# Substitutions in a minibinder against a DUF1643 protein

The site on this DUF1643 domain-containing protein from Erysipelotrichaceae poses a mixed chemical problem. Its helices and loops present aromatic and aliphatic side chains among charges of both signs, so a binder must cover nonpolar surface without leaving charged groups cut off from water and unpaired.

Target sequence: METTNSNQLFHPENDGMIYQNSPDNKARFVLGTRGNNPLIVMSINPSVGAPDVKSPTVGTVEHIAKDYGYDSWIILCLYPQRATHLDELDEMTNPNWVKENEKVIREVFAQYPDHKIWAAWGTHYKHRYYFPELLSSIAKIAEEYYESWMHYGPLDEGYLPQYCLYLDNGEGWYPYDVNKLLSQSF

Starting minibinder sequence: MSEKEKEERRKELIEDLGMNTRLLALLIAFIEEDEIEKGIPPTKKQLEAAVGHIERIIASIEALA

Folding the sequences together gives this model.
Amino acid sequence: METTNSNQLFHPENDGMIYQNSPDNKARFVLGTRGNNPLIVMSINPSVGAPDVKSPTVGTVEHIAKDYGYDSWIILCLYPQRATHLDELDEMTNPNWVKENEKVIREVFAQYPDHKIWAAWGTHYKHRYYFPELLSSIAKIAEEYYESWMHYGPLDEGYLPQYCLYLDNGEGWYPYDVNKLLSQSF
Amino acid sequence: MSEKEKEERRKELIEDLGMNTRLLALLIAFIEEDEIEKGIPPTKKQLEAAVGHIERIIASIEALA
């Protein structure tokens, strides 16, 4: 696959938003706002969110970013396929999307090294066999840039971080050991 | 194609080979857990995905040869 460089993280035509999608708009690699101290979120997959379409996920991330003193936010996903329902995800990954997703994630981590990444994929992680492979690759990129992981509130069953839309009160941020999740049998 | 380009393509092929091998193993483990522990048989699409990974593995090996 021949791709242009992942363009600048900033898209002026999108009112200061960070946004990159596939040409057919079936995948989204990044959505966010420009700033110096972003709340960086790793979710499972994108749905409708775009610069001109605020999804419930975007609303939640914006609210939490504000509450905890972040000046911006960036949403990344383990698999970039747009889908509102997990059953719509392809049974097999698109290798070109995976490569582009990792390239964009690397660009974000290069811009914000030594940051904490909010693990927010939820039990959705178990919906397709390929999520552990995707997370493993992303975790290696995070290590290259000295990123660490955190989760918000309690963990779900199976050492899984809560999905960003289903958060309860009584929260705080806790270190998340992504390698512990990756070491579990599937 | 230059020597540098040949080396980069070989690295990419090896990476693809490794990735598809791991994905196949994960898919098999996923099927095993569902069938053995929950009585859920593999779907036709899951079996087709397994074939797909095998085909990608073969293609990578052939391209490296």
């Amino acid at each position: 696959m021949e791709t242009t460089n992942s363009n600048q993280l900033f898209h002026p035509e999108n009112d200061g938003m960070i946004y990159q999608n596939s040409p057919d708009n079936k995948a989204r690699f990044v959505l966010g706002t420009r700033g110096n101290n972003p709340l960086i979120v790793m979710s499972i997959n994108p749905s409708v969110g775009a610069p001109d379409v605020k999804s419930p996920t975007v609303g939640t991330v914006e609210h939490i970013a504000k509450d905890y003193g972040y000046d911006s936010w960036i949403i990344l996903c383990l698999y970039p396929q747009r889908a509102t329902h997990l059953d719509e995800l392809d049974e097999m990954t698109n290798p070109n999307w995976v490569k582009e997703n990792e390239k964009v994630i690397r660009e974000v981590f290069a811009q914000y090294p030594d940051h904490k990444i909010w693990a927010a994929w939820g039990t959705h992680y178990k919906h397709r066999y390929y999520f552990p492979e995707l997370l493993s690759s992303i975790a290696k990129i995070a290590e290259e840039y000295y990123e660490s992981w955190m989760h918000y509130g309690p963990l779900d069953e199976g050492y899984l971080p809560q999905y960003c839309l289903y958060l309860d009160n009584g929260e705080g941020w806790y270190p998340y050991d992504v390698n512990k999740l990756l070491s579990q049998s599937f | 194609m230059s020597e540098k380009e040949k080396e980069e393509r070989r690295k990419e092929l090896i990476e693809d080979l490794g990735m598809n091998t791991r994905l196949l193993a994960l898919l098999i483990a996923f099927i095993e857990e569902d069938e053995i522990e929950k009585g859920i048989p593999p779907t036709k699409k899951q079996l087709e995905a397994a074939v797909g990974h095998i085909e990608r593995i073969i293609a990578s090996i052939e391209a490296l040869a």

Every structure and binding outcome described here is a computational prediction, not a measurement.

The binder has 65 residues, and all higher residue numbers below belong to the target. Its first helix initially lies against Tyr129, Pro132 and Glu133, while its second meets Glu91, Met92 and Pro95. Each round modifies the current lead, the best design so far, and is judged against it.

## Round 1: tryptophan in place of Leu23, arginine of Leu26, valine of Leu27 and glutamine of Gly52

The predicted effect is strongly negative. The three leucines cover target Tyr129, Tyr130, Pro132 and Glu133, while Gly52 only grazes Met92. The variant cannot be placed reliably on the target. Added bulk and charge may disrupt the leucine patch, but no single substitution can be blamed.

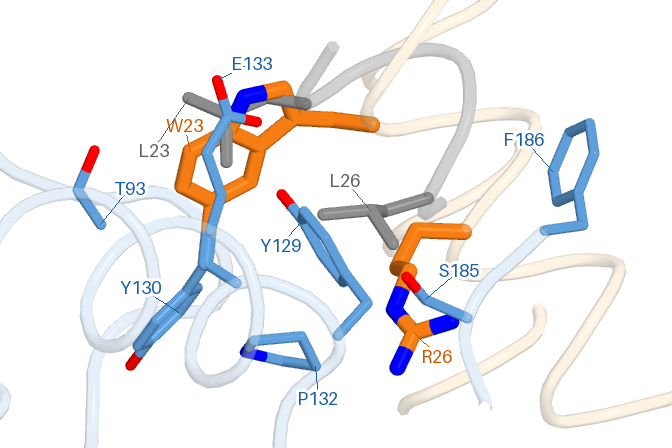
Trp23 and Arg26 (new, orange) replace leucines (old, gray) near target Tyr129, Pro132 and Glu133 (blue). Each close-up shows one of several predicted models, with close polar atoms joined by dashes; the description keeps to bonds found in a majority of the models.

## Round 2: arginine in place of Met19

This substitution has a large positive predicted effect and gives a new current lead. Methionine, on the first helix, simply rests against target Glu133. Arginine keeps that contact, forms salt bridges with Glu102 and Glu133, and hydrogen-bonds to Ser137. Its long chain and branched, positive tip appear well suited to spanning two carboxylates.

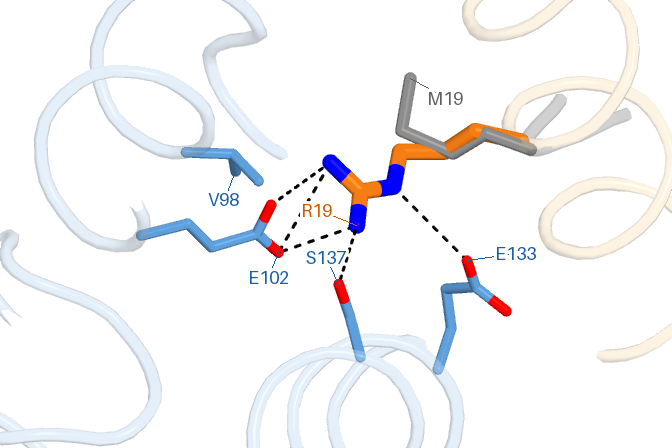
Arginine in place of Met19, with target Glu102, Glu133 and Ser137.

## Round 3: aspartate in place of Glu12, histidine of Arg19, valine of Glu33 and phenylalanine of Ala49

Together these have a sharply negative predicted effect. In the current lead, Glu12 pairs with target Lys99, while Glu33 and Ala49 make little contact. No dependable complex emerges, possibly because histidine, shorter and mostly neutral, cannot reproduce the salt bridges of Arg19.

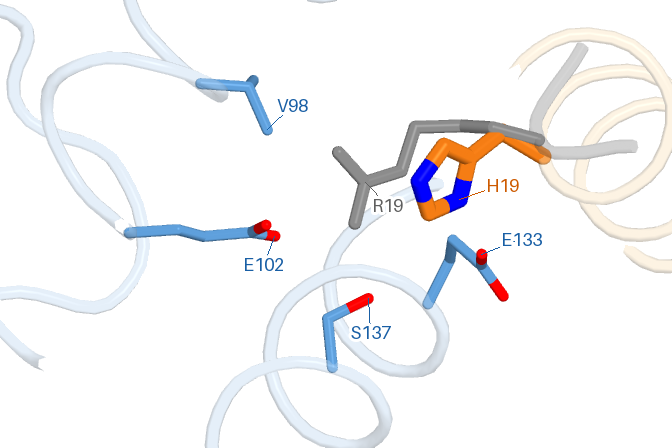
Histidine in place of Arg19, with target Glu102, Glu133 and Ser137.

## Round 4: glutamine in place of Arg19, tryptophan of both Leu23 and Phe30, and aspartate of Glu33

The prediction is strongly negative, and the binding geometry is uncertain. Glutamine removes the charge facing target Glu102 and Glu133, and the tryptophans may crowd Tyr129, which both Leu23 and Phe30 touch. Glu33 has no consistent partner to lose.

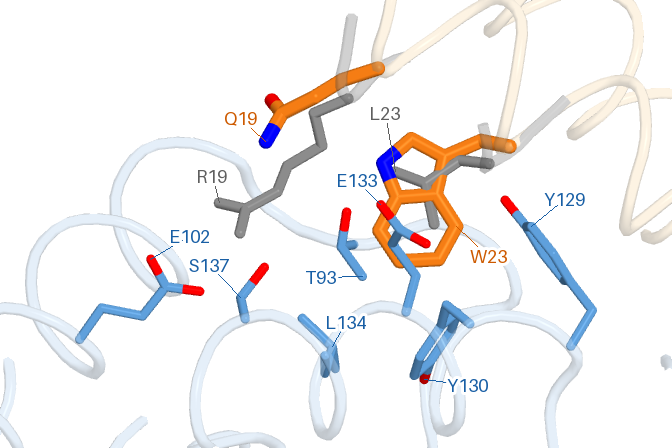
Trp23 and Gln19 replace leucine and arginine near target Glu102, Tyr130 and Glu133.

## Round 5: glutamine in place of Asp16, tyrosine of Arg22 and methionine of Leu27

A large negative effect is predicted. Asp16 and Arg22 form salt bridges with target Lys99 and Glu133, respectively, and Leu27 lies against Tyr129. Losing both charges could explain why the variant finds no convincing placement.

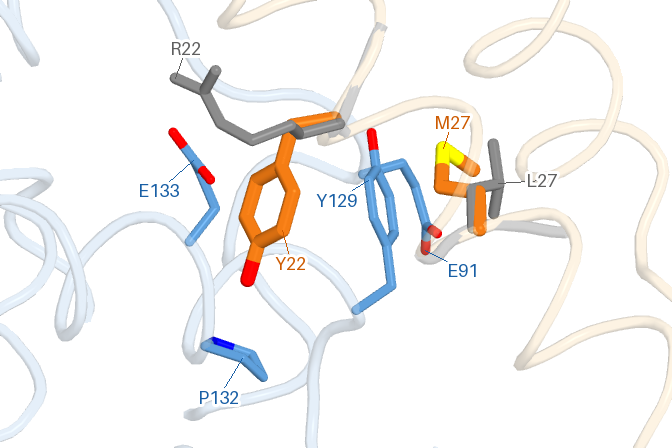
Tyr22 and Met27 replace arginine and leucine, overlaid on the earlier pose near target Tyr129 and Glu133.

## Round 6: isoleucine in place of Thr21, leucine of Gln46, and glutamine of both Glu48 and Gly52

The predicted effect is positive, and all four substitutions carry forward. On the second helix, Leu46 meets target Tyr129, whereas glutamine only brushed Glu91. Gln52 settles against Met92, which glycine scarcely reached. Elsewhere, binder Arg22 gains contact with Phe186 and Arg56 loses its packing against Met92. Positions 21 and 48 lack stable contacts, so the new packing is a plausible source of the gain, though it is not tested alone.

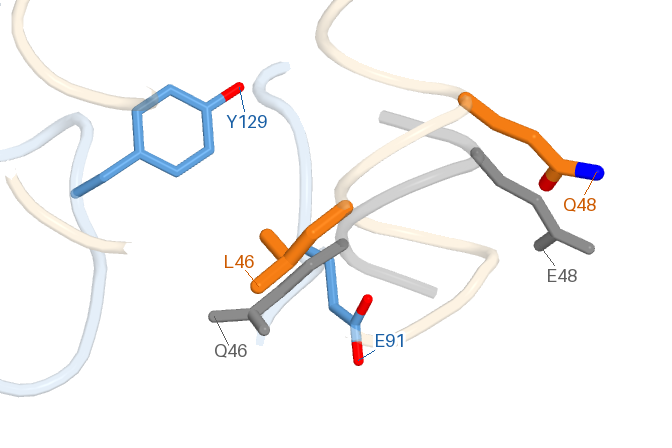
Leu46 and Gln48 replace glutamine and glutamate, with target Glu91 and Tyr129.

## Round 7: lysine in place of Arg22, glutamine of Leu27 and methionine of Lys45

Here the predicted effect is strongly negative, with no trustworthy bound structure. Lysine may not reproduce the pairing of Arg22 with target Glu133, glutamine makes the contact with Tyr129 polar, and methionine removes a positive charge beside Glu91. Any of these could contribute.

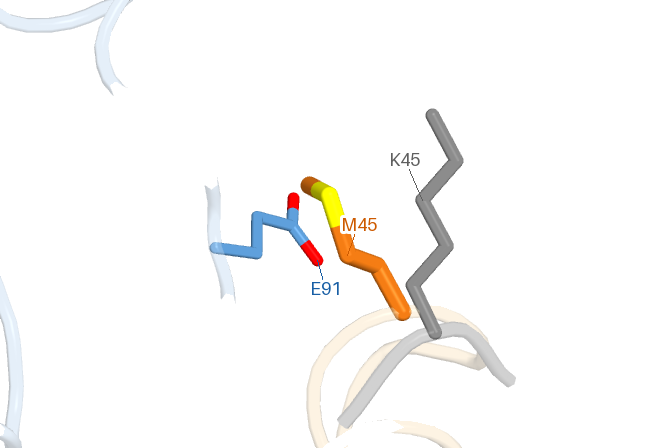
Methionine in place of Lys45, overlaid on the earlier pose beside target Glu91.

## Round 8: threonine in place of both Arg19 and Leu26, and arginine of Thr43

The combination has a negative predicted effect. Thr19 still touches target Glu133 but loses both salt bridges and the hydrogen bond. Thr26 keeps Phe186 while exchanging Pro132 and Glu133 for Tyr129. Arg43, in the binder's loop, gains a salt bridge with Glu91, which apparently does not compensate.

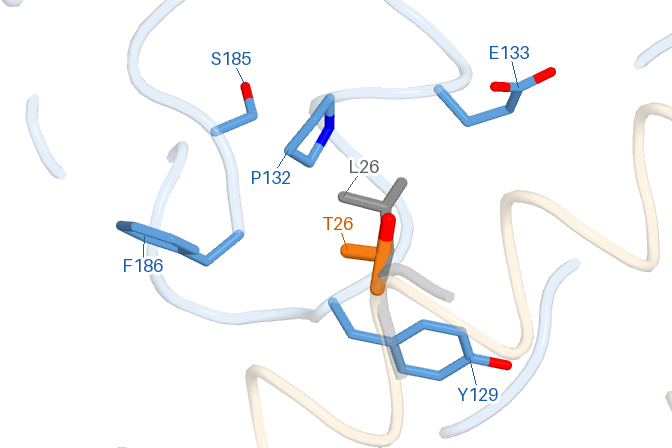
Threonine in place of Leu26, with target Tyr129, Pro132, Glu133 and Phe186.

## Round 9: valine in place of Leu26

Removing just one carbon has a large negative predicted effect. Like threonine, valine touches target Tyr129 and Phe186 but leaves Pro132 and Glu133. Binder Leu23 also loses Tyr129, and Phe30 loses Arg128. Short side chains that branch near the backbone seem to lack the reach this position needs.

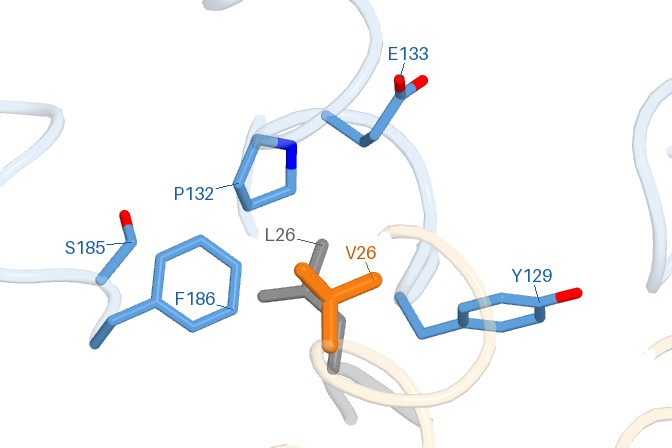
Valine in place of Leu26, with target Tyr129, Pro132, Glu133 and Phe186.

## Round 10: arginine in place of Ala49

The effect is predicted to be strongly negative. Alanine's methyl group, on the second helix, sits against target Met92. There may be no room for a long, charged side chain, although the modelled complex is too uncertain to show this.

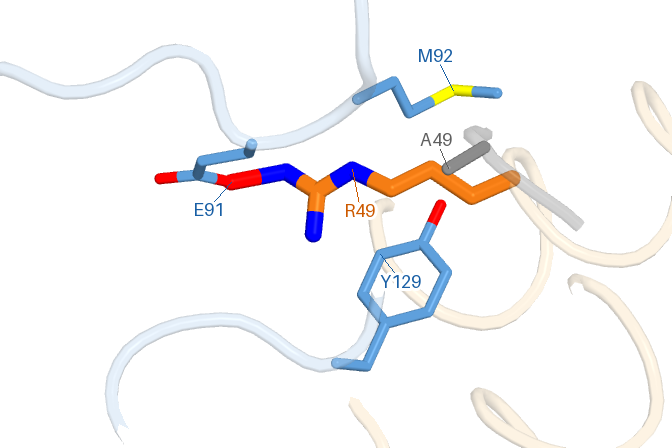
Arginine in place of Ala49, with target Glu91, Met92 and Tyr129.

## Round 11: glutamate in place of Asp16, phenylalanine of Leu27 and histidine of Arg56

This set is strongly negative in prediction and yields no reliable arrangement. Glutamate lengthens the partner of target Lys99, and phenylalanine enlarges that of Tyr129, so either could upset the fit. Arg56 only skims Met92, Thr93 and Pro95 in the current lead.

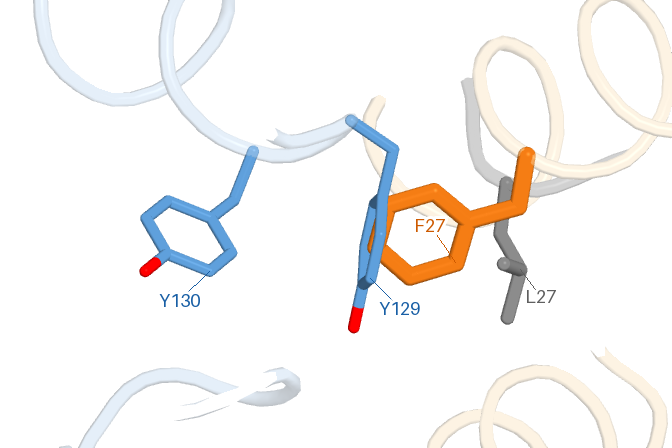
Phenylalanine in place of Leu27, overlaid on the earlier pose near target Tyr129 and Tyr130.

## Round 12: arginine in place of Lys45

The predicted effect is roughly neutral, and lysine stays. Both positive side chains lie against target Glu91, suggesting that either serves. Elsewhere, binder Glu15 approaches the like-charged Glu102, and Arg19 loses its hydrogen bond to Ser137.

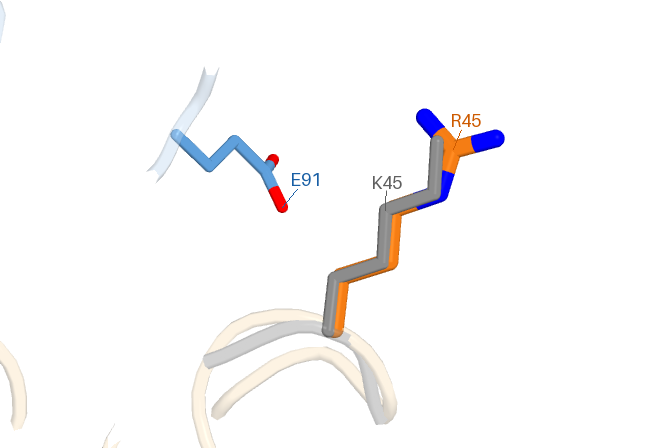
Arginine in place of Lys45, beside target Glu91.

## Round 13: glutamine in place of Asp16, threonine of Arg19, lysine of Glu35 and serine of Ala59

A strongly negative predicted effect follows, with the binder's position unresolved. Glu35 and Ala59 have no regular target partners, so the likelier cause is removal of the charges that pair with target Lys99, Glu102 and Glu133.

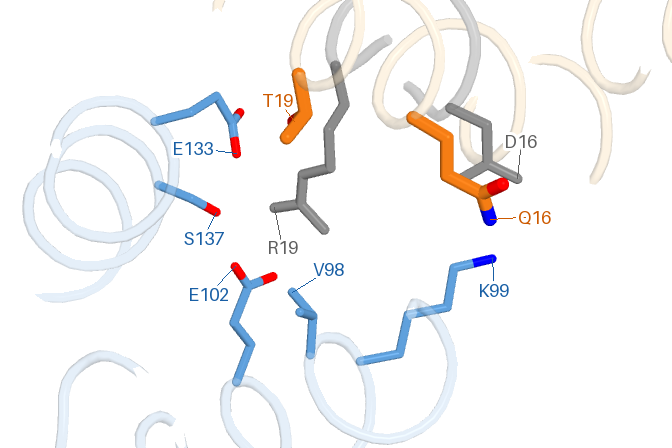
Thr19 and Gln16 replace arginine and aspartate, overlaid on the earlier pose near target Lys99, Glu102 and Glu133.

## Round 14: lysine in place of both Asp34 and Glu37, and glutamate of Lys44

These charge reversals have a positive predicted effect and enter the current lead. None of the positions touches the target consistently, before or after, so direct contacts do not explain the gain. Elsewhere, binder Phe30 regains Phe186 as Arg22 loses it, and Arg56 returns to Met92.

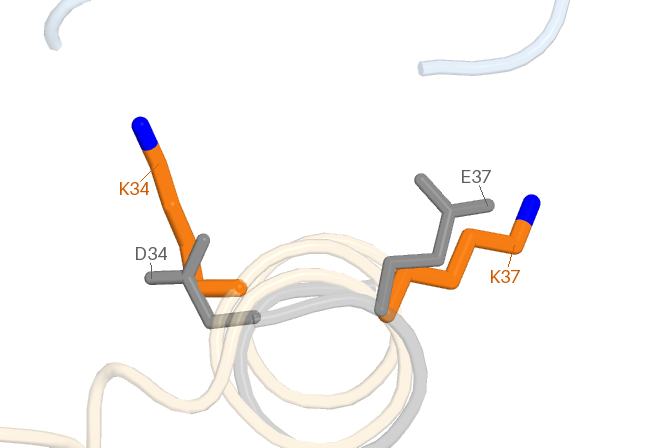
Lysines in place of Asp34 and Glu37, with no target residue near enough to draw.

## Round 15: isoleucine in place of Phe30

The predicted effect is negative and large. The phenyl ring spans target His127, Arg128, Tyr129 and Phe186, whereas isoleucine reaches only the last two. Binder Arg22, Leu26 and Arg56 also lose some packing. A broad, flat surface seems to matter here beyond hydrophobicity alone.

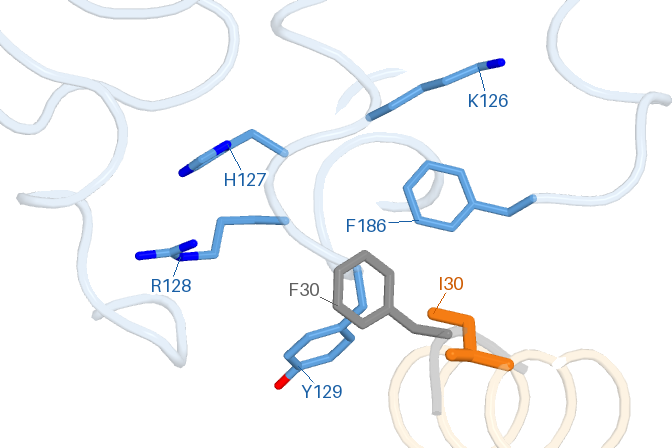
Isoleucine in place of Phe30, with target His127, Arg128, Tyr129 and Phe186.

## Round 16: lysine in place of Leu23

Lysine has a strongly negative predicted effect. It retains leucine's contact with target Glu133 but gives up Tyr129 and Tyr130. The salt bridges from Asp16 to Lys99 and from Arg19 to Glu102 also disappear, suggesting that a charge in this nonpolar patch disturbs the neighbouring polar contacts.

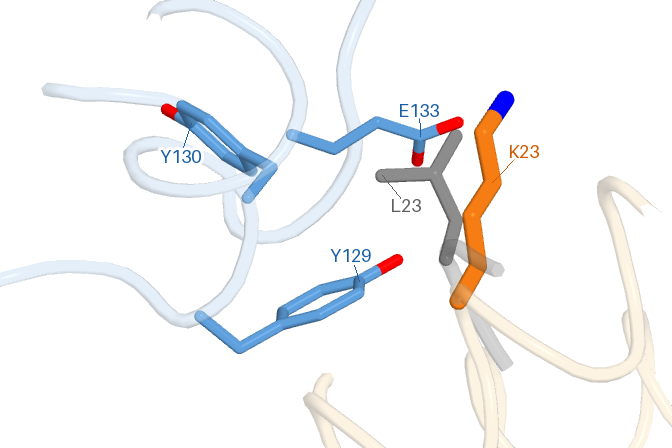
Lysine in place of Leu23, with target Tyr129, Tyr130 and Glu133.

## The final design and the target's preferences

The best design is the current lead from round 14, predicted to be far better than the start. It carries Arg19 from round 2; Ile21, Leu46, Gln48 and Gln52 from round 6; and Lys34, Lys37 and Glu44 from round 14.

Final sequence: MSEKEKEERRKELIEDLGRNIRLLALLIAFIEEKEIKKGIPPTEKLLQAAVQHIERIIASIEALA

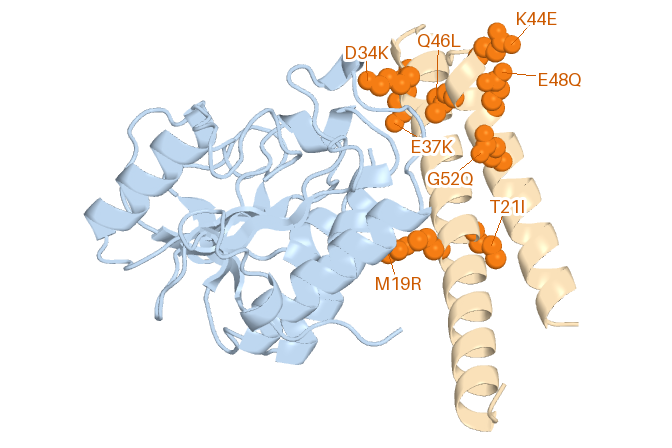
The final complex, with the target pale blue, the binder pale orange and side chains that differ from the start as orange spheres.

On the binder's first helix, the predictions favor complementary charges beside a closely fitted nonpolar patch. Arg19, the only gain traced to a single substitution, bridges target Glu102 and Glu133, flanked by Asp16 pairing with Lys99 and Arg22 with Glu133. Leu23, Leu26 and Phe30 cover the target from His127 to Glu133, along with Phe186. Leu27 adds contact with Tyr129, though like Asp16 and Arg22 it is never varied alone.

On the second helix, the favored design places a small Ala49 against Met92, supported by Gln52, His53 and Arg56. Leu46 rests on Tyr129, His53 hydrogen-bonds to it, and either lysine or arginine at position 45 suits Glu91. The predictions argue against replacing Arg19, putting a positive charge at position 23, shortening Leu26, removing the ring at position 30, or introducing a long, charged side chain at position 49.